Biochemist: A leucine sits amid charged side chains at this site on KdsC, the 3-deoxy-D-manno-octulosonate 8-phosphate phosphatase from Succinivibrionaceae.

The target sequence is: MMEKIDTCYGPIDAAIFEKLKNIELIIFDVDGTLTDAGVYLDAKDGEYKKFNTKDGLGIMNLLKSGLKAAVITGRTSPLTVRRMKEVHIDYILQGQLDKGPALDKLCNDFNLTPDKIAVIGDDLNDLPLFQRVGFSACPKDAHSYIQKIASIVLHRDGGHGAGRELCDLLMMAHGLLNTDGGPK

The starting minibinder, 64 residues long, is: MTGRELYMAVAEPEDRINPYMAEAWGLDEEFDELAEEAAAEAGDDPELLEDLVTERFERLMIEQ

Predicted structure:
């Protein structure tokens, strides 16, 4: 029988934490996960992305602890490169219309098997990852089918802290963060 | 109340910069300073206080 663990994100099944203990790397999708999936344009060729500072805190804390992070995204944008470099994610695969081969490359480059990898994503183009990784998560506002098959549906929406939430949960599972969100 | 104490009172645990996080990054004094400045700027607006502290501390972490 599995118990629930109280966290600052609410009660979470203890079985989730057991799975997260095996995870060494998070793959982030960008649009709809680290952003709200909005397309922000102006009348003069301006294009913008809205990233969330809470995700930045979570990602940088995760990386400082020795856990790993990467981006696999279908779109290509210099804004994504700029933001990911700011938060110290150096492994960025953009333009990945089929994420299956991207996962093969990532596993080879990090010398990891998919069972050591988590993914957070919000839509059907993440299925090739969801079907292979050791742990899958989605924002609360993800596609309904993704919600159905994910290992966890997070409490936060894409672009509103979902990335931070997974980072924190992973660190909690590794004993690097108290379940109230504070350091150990 | 110090700026840090005001921030800790308004920020939810899952959103907040924990005092131990600032210490772990070696930014404890910088956190105190930015929280004081943010409190002065935010006045009676707790949402603005939380946003200013979070944004500015994230910038400090980026610059490390």
């Amino acid at each position: 029988m599995m118990e629930k663990i109280d966290t600052c994100y609410g009660p979470i099944d203890a079985a989730i934490f057991e799975k997260l203990k095996n995870i060494e790397l998070i793959i982030f999708d960008v649009d709809g996960t680290l952003t709200d999936a909005g397309v922000y344009l102006d009348a003069k060729d301006g294009e913008y992305k809205k990233f969330n500072t809470k995700d930045g805190l979570g990602i940088m804390n995760l990386l400082k602890s020795g856990l790993k992070a990467a981006v696999i995204t279908g779109r290509t944008s210099p804004l994504t490169v700029r933001r990911m470099k700011e938060v110290h994610i150096d492994y960025i695969l953009q333009g990945q219309l089929d994420k299956g081969p991207a996962l093969d490359k990532l596993c080879n480059d990090f010398n990891l098997t998919p069972d050591k990898i988590a993914v957070i994503g919000d839509d059907l183009n993440d299925l090739p990852l969801f079907q292979r990784v050791g742990f899958s998560a989605c924002p609360k506002d993800a596609h309904s089918y993704i919600q159905k098959i994910a290992s966890i549906v997070l409490h936060r929406d894409g672009g509103h802290g979902a990335g931070r939430e997974l980072c924190d949960l992973l660190m909690m599972a590794h004993g690097l963060l108290n379940t109230d969100g504070g350091p150990k | 109340m110090t700026g840090r104490e005001l921030y800790m009172a308004v920020a939810e645990p899952e959103d907040r910069i924990n005092p131990y996080m600032a210490e772990a990054w070696g930014l404890d004094e910088e956190f105190d300073e930015l929280a004081e400045e943010a409190a002065a700027e935010a006045g009676d607006d707790p949402e603005l206080l939380e946003d200013l502290v979070t944004e500015r501390f994230e910038r400090l972490m980026i610059e490390q």

Structural biologist: That is target Leu57, and the binder meets it with helices 2 and 4. Every structure and outcome here is computed, with nothing measured at the bench.

Biochemist: Should the Ala24Asp candidate be considered a downgrade from the starting design?

Structural biologist: Yes, a predicted downgrade. Ala24, on helix 2, only grazes target Lys64. Aspartate could in principle pair with that lysine, but the candidate has no reliable placement, perhaps because aspartate suits a helix less well than alanine.

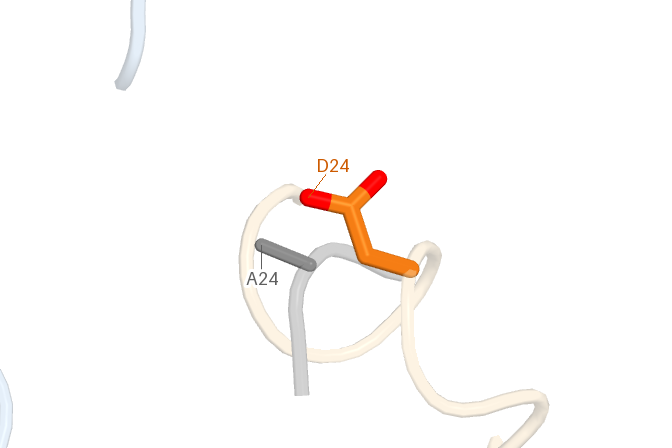
Ala24Asp on the earlier pose, old side chain gray and new orange, with no target residue (blue in other close-ups) near enough to draw. Throughout, dashed lines are the polar contacts of just the one model drawn; the description keeps to bonds found in a majority of the models.

Biochemist: How does Ile62His affect the favourability of binding?

Structural biologist: It is predicted to go down. Ile62, on helix 4, rests against target Met60 and Glu86, and with histidine the pose becomes uncertain. A polar ring is probably a poorer partner for the methionine.

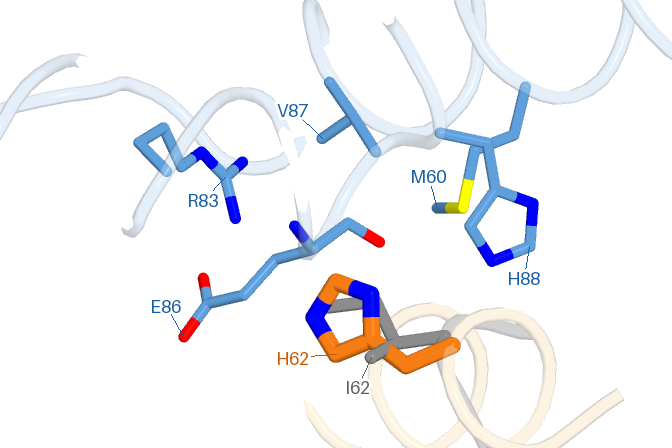
Ile62His beside target Met60, Arg83, Glu86, Val87 and His88.

Biochemist: Where does Asp15Ala with Arg59Lys land relative to the start?

Structural biologist: Below it, as modelled. Binder Asp15 forms salt bridges with target Lys54 and Arg156, and binder Arg59 with target Glu86. Alanine removes a charge and lysine shortens the reach, but with no dependable pose and both changed together, neither can be singled out.

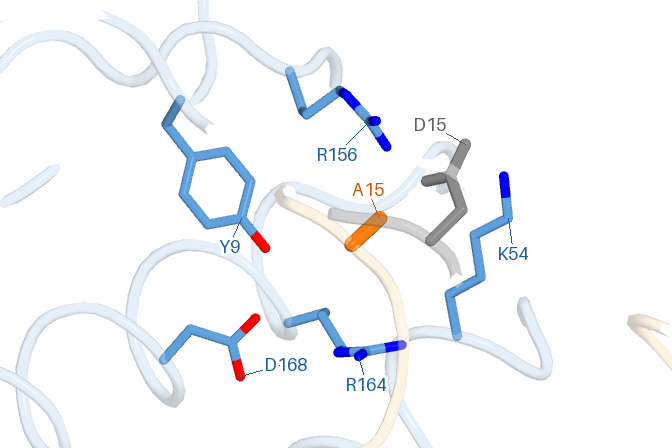
Asp15Ala on the earlier pose, with target Tyr9, Lys54, Arg156 and Arg164.

Biochemist: Can Glu50Arg be regarded as beneficial?

Structural biologist: No, it is predicted to be detrimental. Glu50, on helix 4, lies just within reach of target Lys54. The candidate finds no clear pose, plausibly because arginine brings like charges together.

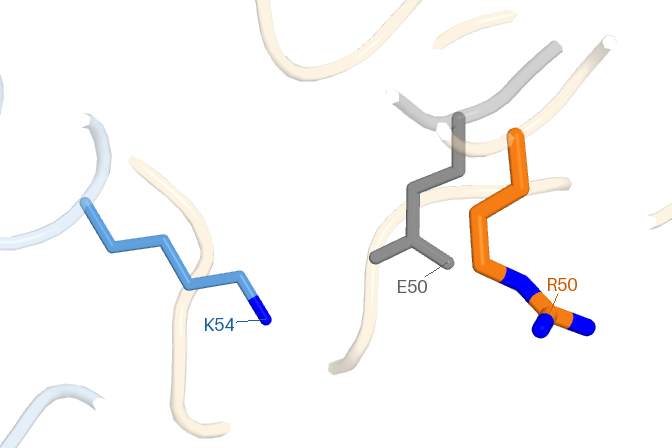
Glu50Arg on the earlier pose, near target Lys54.

Biochemist: Which binds more strongly, Phe57His or the starting design?

Structural biologist: The start is expected to, so it remains the current lead. The binder's Phe57, on helix 4, brushes the target's Leu57. Histidine leaves the placement unresolved, suggesting that polarity is unwelcome beside that leucine.

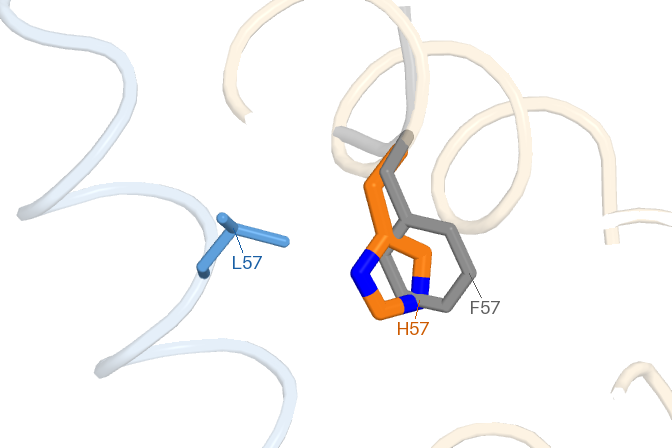
Binder mutation Phe57His opposite target Leu57.

Biochemist: Does Glu14Leu outperform the current lead?

Structural biologist: Yes, by a wide predicted margin, and it is carried forward. Glu14, on helix 2, touches target Cys8 and Tyr9 and pairs with Arg156. Leucine lies against target Tyr9, Lys54, Arg156 and Arg164, and its backbone hydrogen-bonds to Arg164.

The neighbours shift too. Binder Glu12 replaces Asp15 in bridging to target Arg156, while binder Pro13 and Ile17 reach target Cys8 and Gly181. Binder Arg16 and Asn18 let go of target Arg164 and Gly182. The gain may come from leucine fitting the carbon stems of the basic side chains while Glu12 supplies the charge.

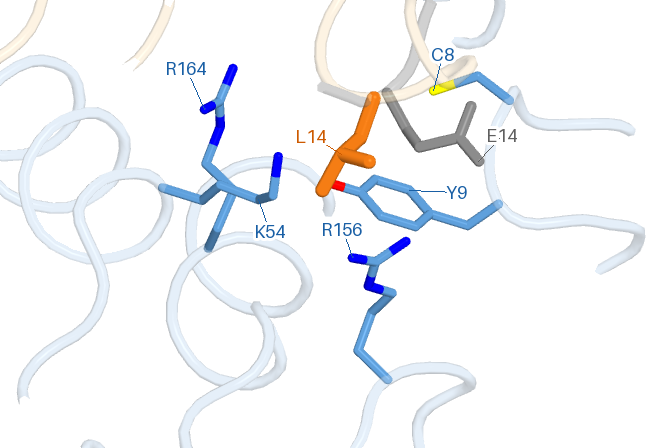
Glu14Leu among target Cys8, Tyr9, Lys54, Arg156 and Arg164.

Biochemist: Is Glu58Thr a downgrade from the current lead?

Structural biologist: Yes, a severe one in the prediction. Glu58, on helix 4, lies across target Thr53 and Leu57 and forms a salt bridge with Arg83. Short, neutral threonine presumably cannot do both jobs, and no trustworthy pose emerges.

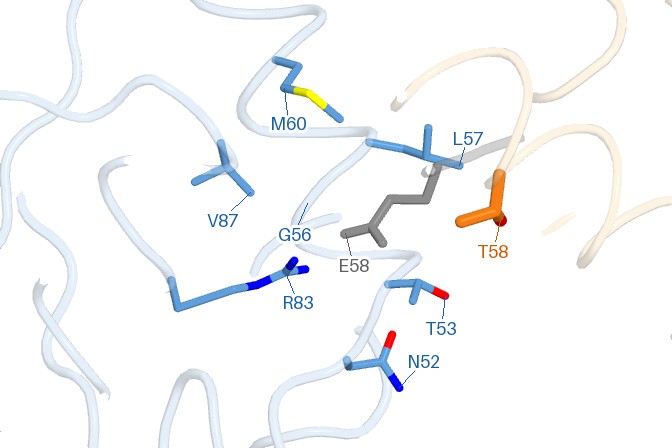
Glu58Thr with target Thr53, Gly56, Leu57 and Arg83.

Biochemist: What do Met21Leu and Phe57Ser together do to the favourability of binding?

Structural biologist: It is computed to fall sharply, and the pose is uncertain. In the current lead, binder Met21 on helix 2 meets target Asn61, and binder Phe57 leans on target Leu57. Branched leucine may fit poorly, or serine may leave a nonpolar patch uncovered; the effects cannot be separated.

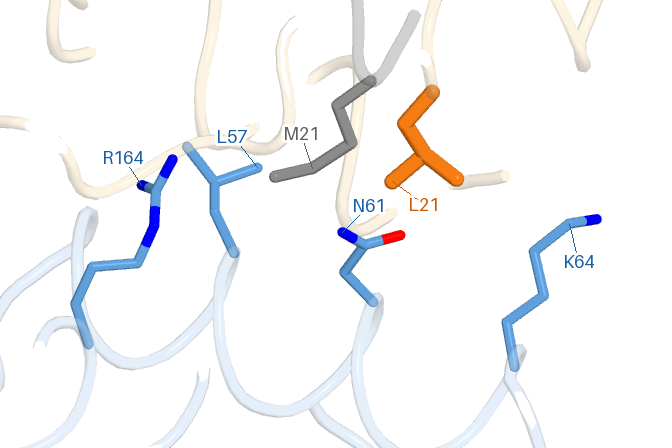
Met21Leu on the earlier pose, with target Leu57, Asn61, Lys64 and Arg164.

Biochemist: Where does Leu14Trp land?

Structural biologist: Far below the current lead, by prediction. Binder Leu14 nestles among target Tyr9, Lys54, Arg156 and Arg164, whereas tryptophan yields no convincing arrangement. Its double ring is probably too bulky for that space.

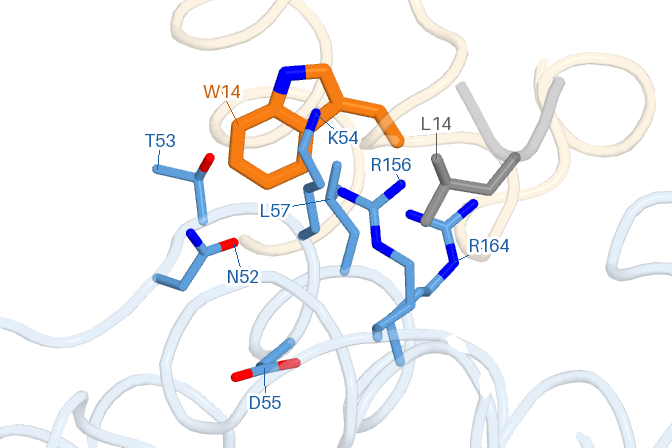
Leu14Trp on the earlier pose, with target Lys54, Asp55, Arg156 and Arg164.

Biochemist: Is Leu14Gln beneficial for engaging the target?

Structural biologist: No, it is modelled as strongly detrimental. Glutamine keeps only target Tyr9 from leucine's partners. Binder Glu12, Pro13 and Ile17 lose their recent gains, although Asp15 and Arg16 recover their earlier bonds and Pro19 reaches target Pro183. A neutral amide seems to offer neither leucine's nonpolar surface nor glutamate's charge.

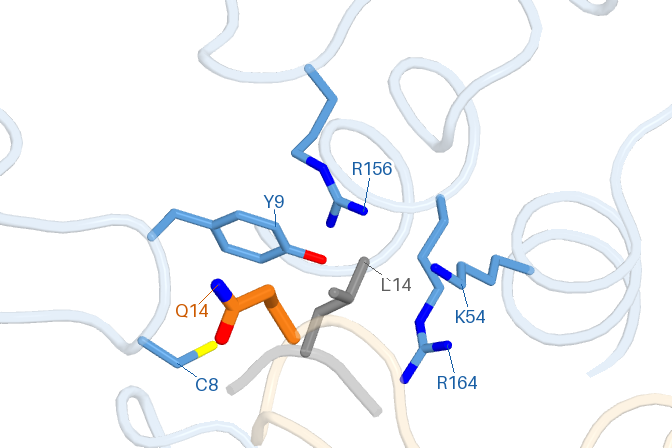
Leu14Gln among target Cys8, Tyr9, Lys54, Arg156 and Arg164.

Biochemist: Rank Val10Gln plus Phe57Leu against the current lead: which binds more strongly?

Structural biologist: The candidate is predicted to, and both mutations are kept. Position 10, on helix 1, has no lasting target contact before or after. The new binder Leu57 rests on target Leu57, as phenylalanine does. Binder Thr54 now reaches target Thr53, and binder Arg16 touches target Gly181 and hydrogen-bonds to the Asp180 backbone. Binder Leu14 loses its hydrogen bond to target Arg164, and Asp15 its bridge to target Lys54. The smaller leucine may let helix 4 settle better, though this pair alone cannot assign credit.

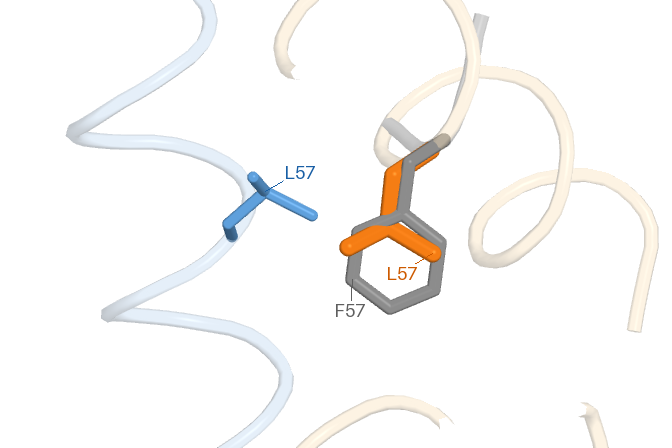
Binder mutation Phe57Leu opposite target Leu57.

Biochemist: Does Glu58Arg outperform the current lead?

Structural biologist: No, it is expected to underperform badly. Binder Glu58 covers target Thr53, Gly56 and Leu57 and pairs with Arg83, while arginine gives no settled pose. Repulsion is plausible, but since threonine also fares poorly, losing the acid may be enough.

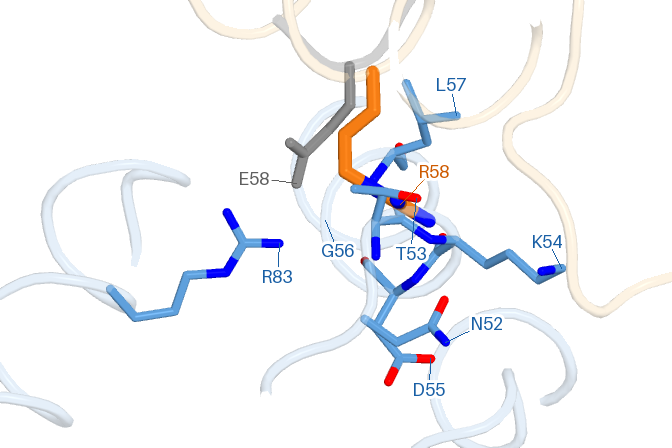
Glu58Arg on the earlier pose, with target Thr53, Gly56, Leu57 and Arg83.

Biochemist: Should Ile17Leu with Asn18Gln count as a downgrade?

Structural biologist: Yes, a large predicted one. On helix 2, Ile17 fits against target Asp168, Leu177 and Gly181, and Asn18 hydrogen-bonds to target Arg164. The leucine touches target Leu177 and Gly182, and the longer glutamine trades the hydrogen bond for contact with target Leu57. Binder Asp15 regains target Lys54, but binder Glu12 loses its salt bridge and Arg16 its hold on the target's Asp180 and Gly181. Exact shape seems to matter, though either mutation could be responsible.

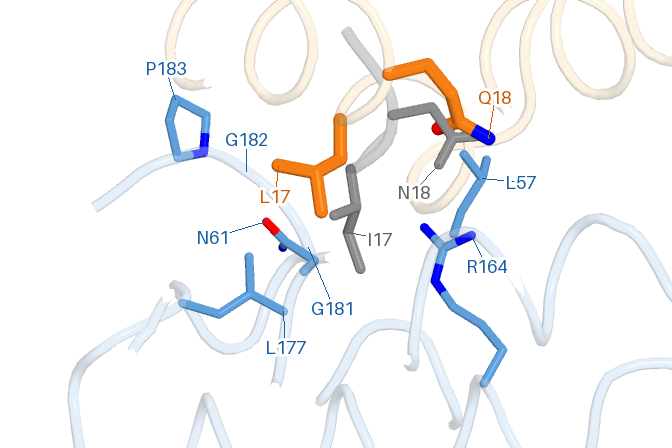
Ile17Leu and Asn18Gln with target Leu57, Arg164, Leu177, Gly181 and Gly182.

Biochemist: How does Leu14Glu affect the favourability of binding?

Structural biologist: It is predicted to go up, and this becomes the current lead. With Gln10 and Leu57 in the binder, Leu14 touches only target Lys54. Glutamate reaches target Tyr9, Lys54 and Arg164 and bridges to Arg156, although binder Arg16 releases target Asp180 and Gly181. The earlier preference thus reverses, perhaps because leucine has lost the packing that makes it worthwhile, leaving an acid better matched to these basic surroundings.

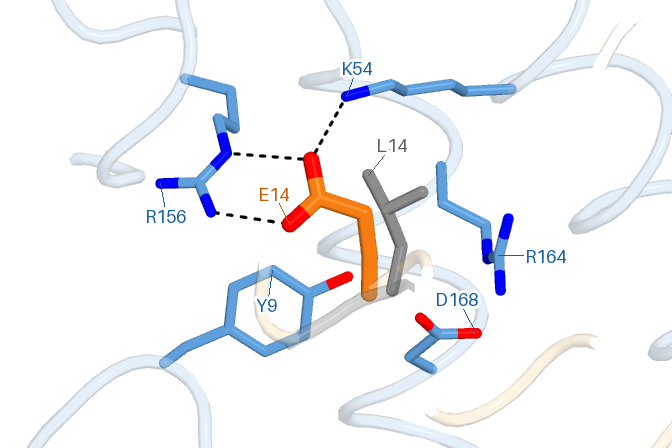
Leu14Glu among target Tyr9, Lys54, Arg156, Arg164 and Asp168.

Biochemist: Where does the binder's Leu57Phe land relative to the current lead?

Structural biologist: Far below it in the prediction, so leucine stays. Leucine sits against target Leu57, while phenylalanine only skims it, perhaps because the rigid ring fits less readily. This isolates the value of leucine here; any contribution from binder Gln10 remains unknown.

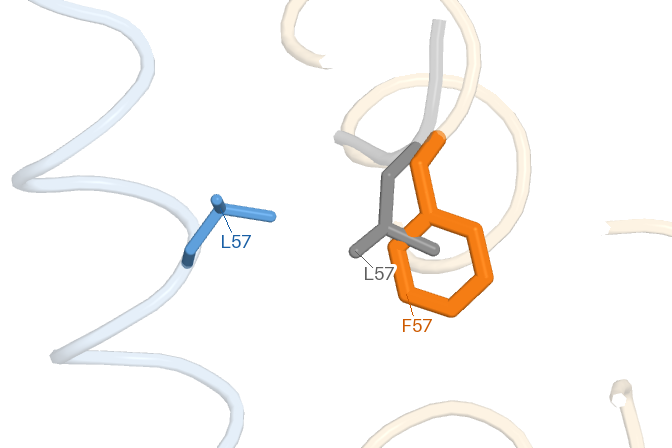
Binder mutation Leu57Phe opposite target Leu57.

Biochemist: Which design is best overall?

Structural biologist: The one differing from the start only by Val10Gln and Phe57Leu. It is predicted to be far better, with a confidently modelled interface.

Its sequence is: MTGRELYMAQAEPEDRINPYMAEAWGLDEEFDELAEEAAAEAGDDPELLEDLVTERLERLMIEQ

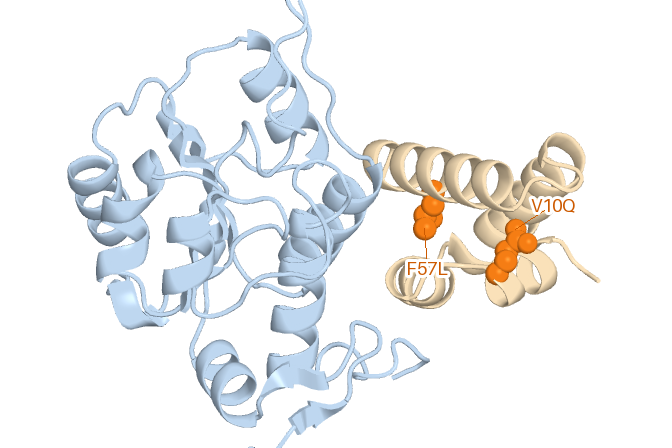
The whole complex, target pale blue and binder pale orange, with binder Gln10 and Leu57 as orange spheres.

Biochemist: What does this target want from a binder?

Structural biologist: The predictions favor a nonpolar centre flanked by acids. Binder Met21, Trp25, Leu57, Met61 and Ile62 cover the target's Leu57 and Met60. Binder Glu58 pairs with target Arg83, Asp15 and Glu50 with target Lys54, and Glu14 with target Arg156. Binder Ile17 fits against target Leu177, and Asn18 hydrogen-bonds to target Arg164. Several of these roles rest only on modelled contacts or paired mutations.

On the binder, the predictions disfavor losing the acid at 58, arginine at 50, aspartate at 24, histidine at 62, and rings in place of leucine at 57. At 14, tryptophan and glutamine fare poorly, while the choice between leucine and glutamate depends on the rest of the binder, so it is worth revisiting after other mutations.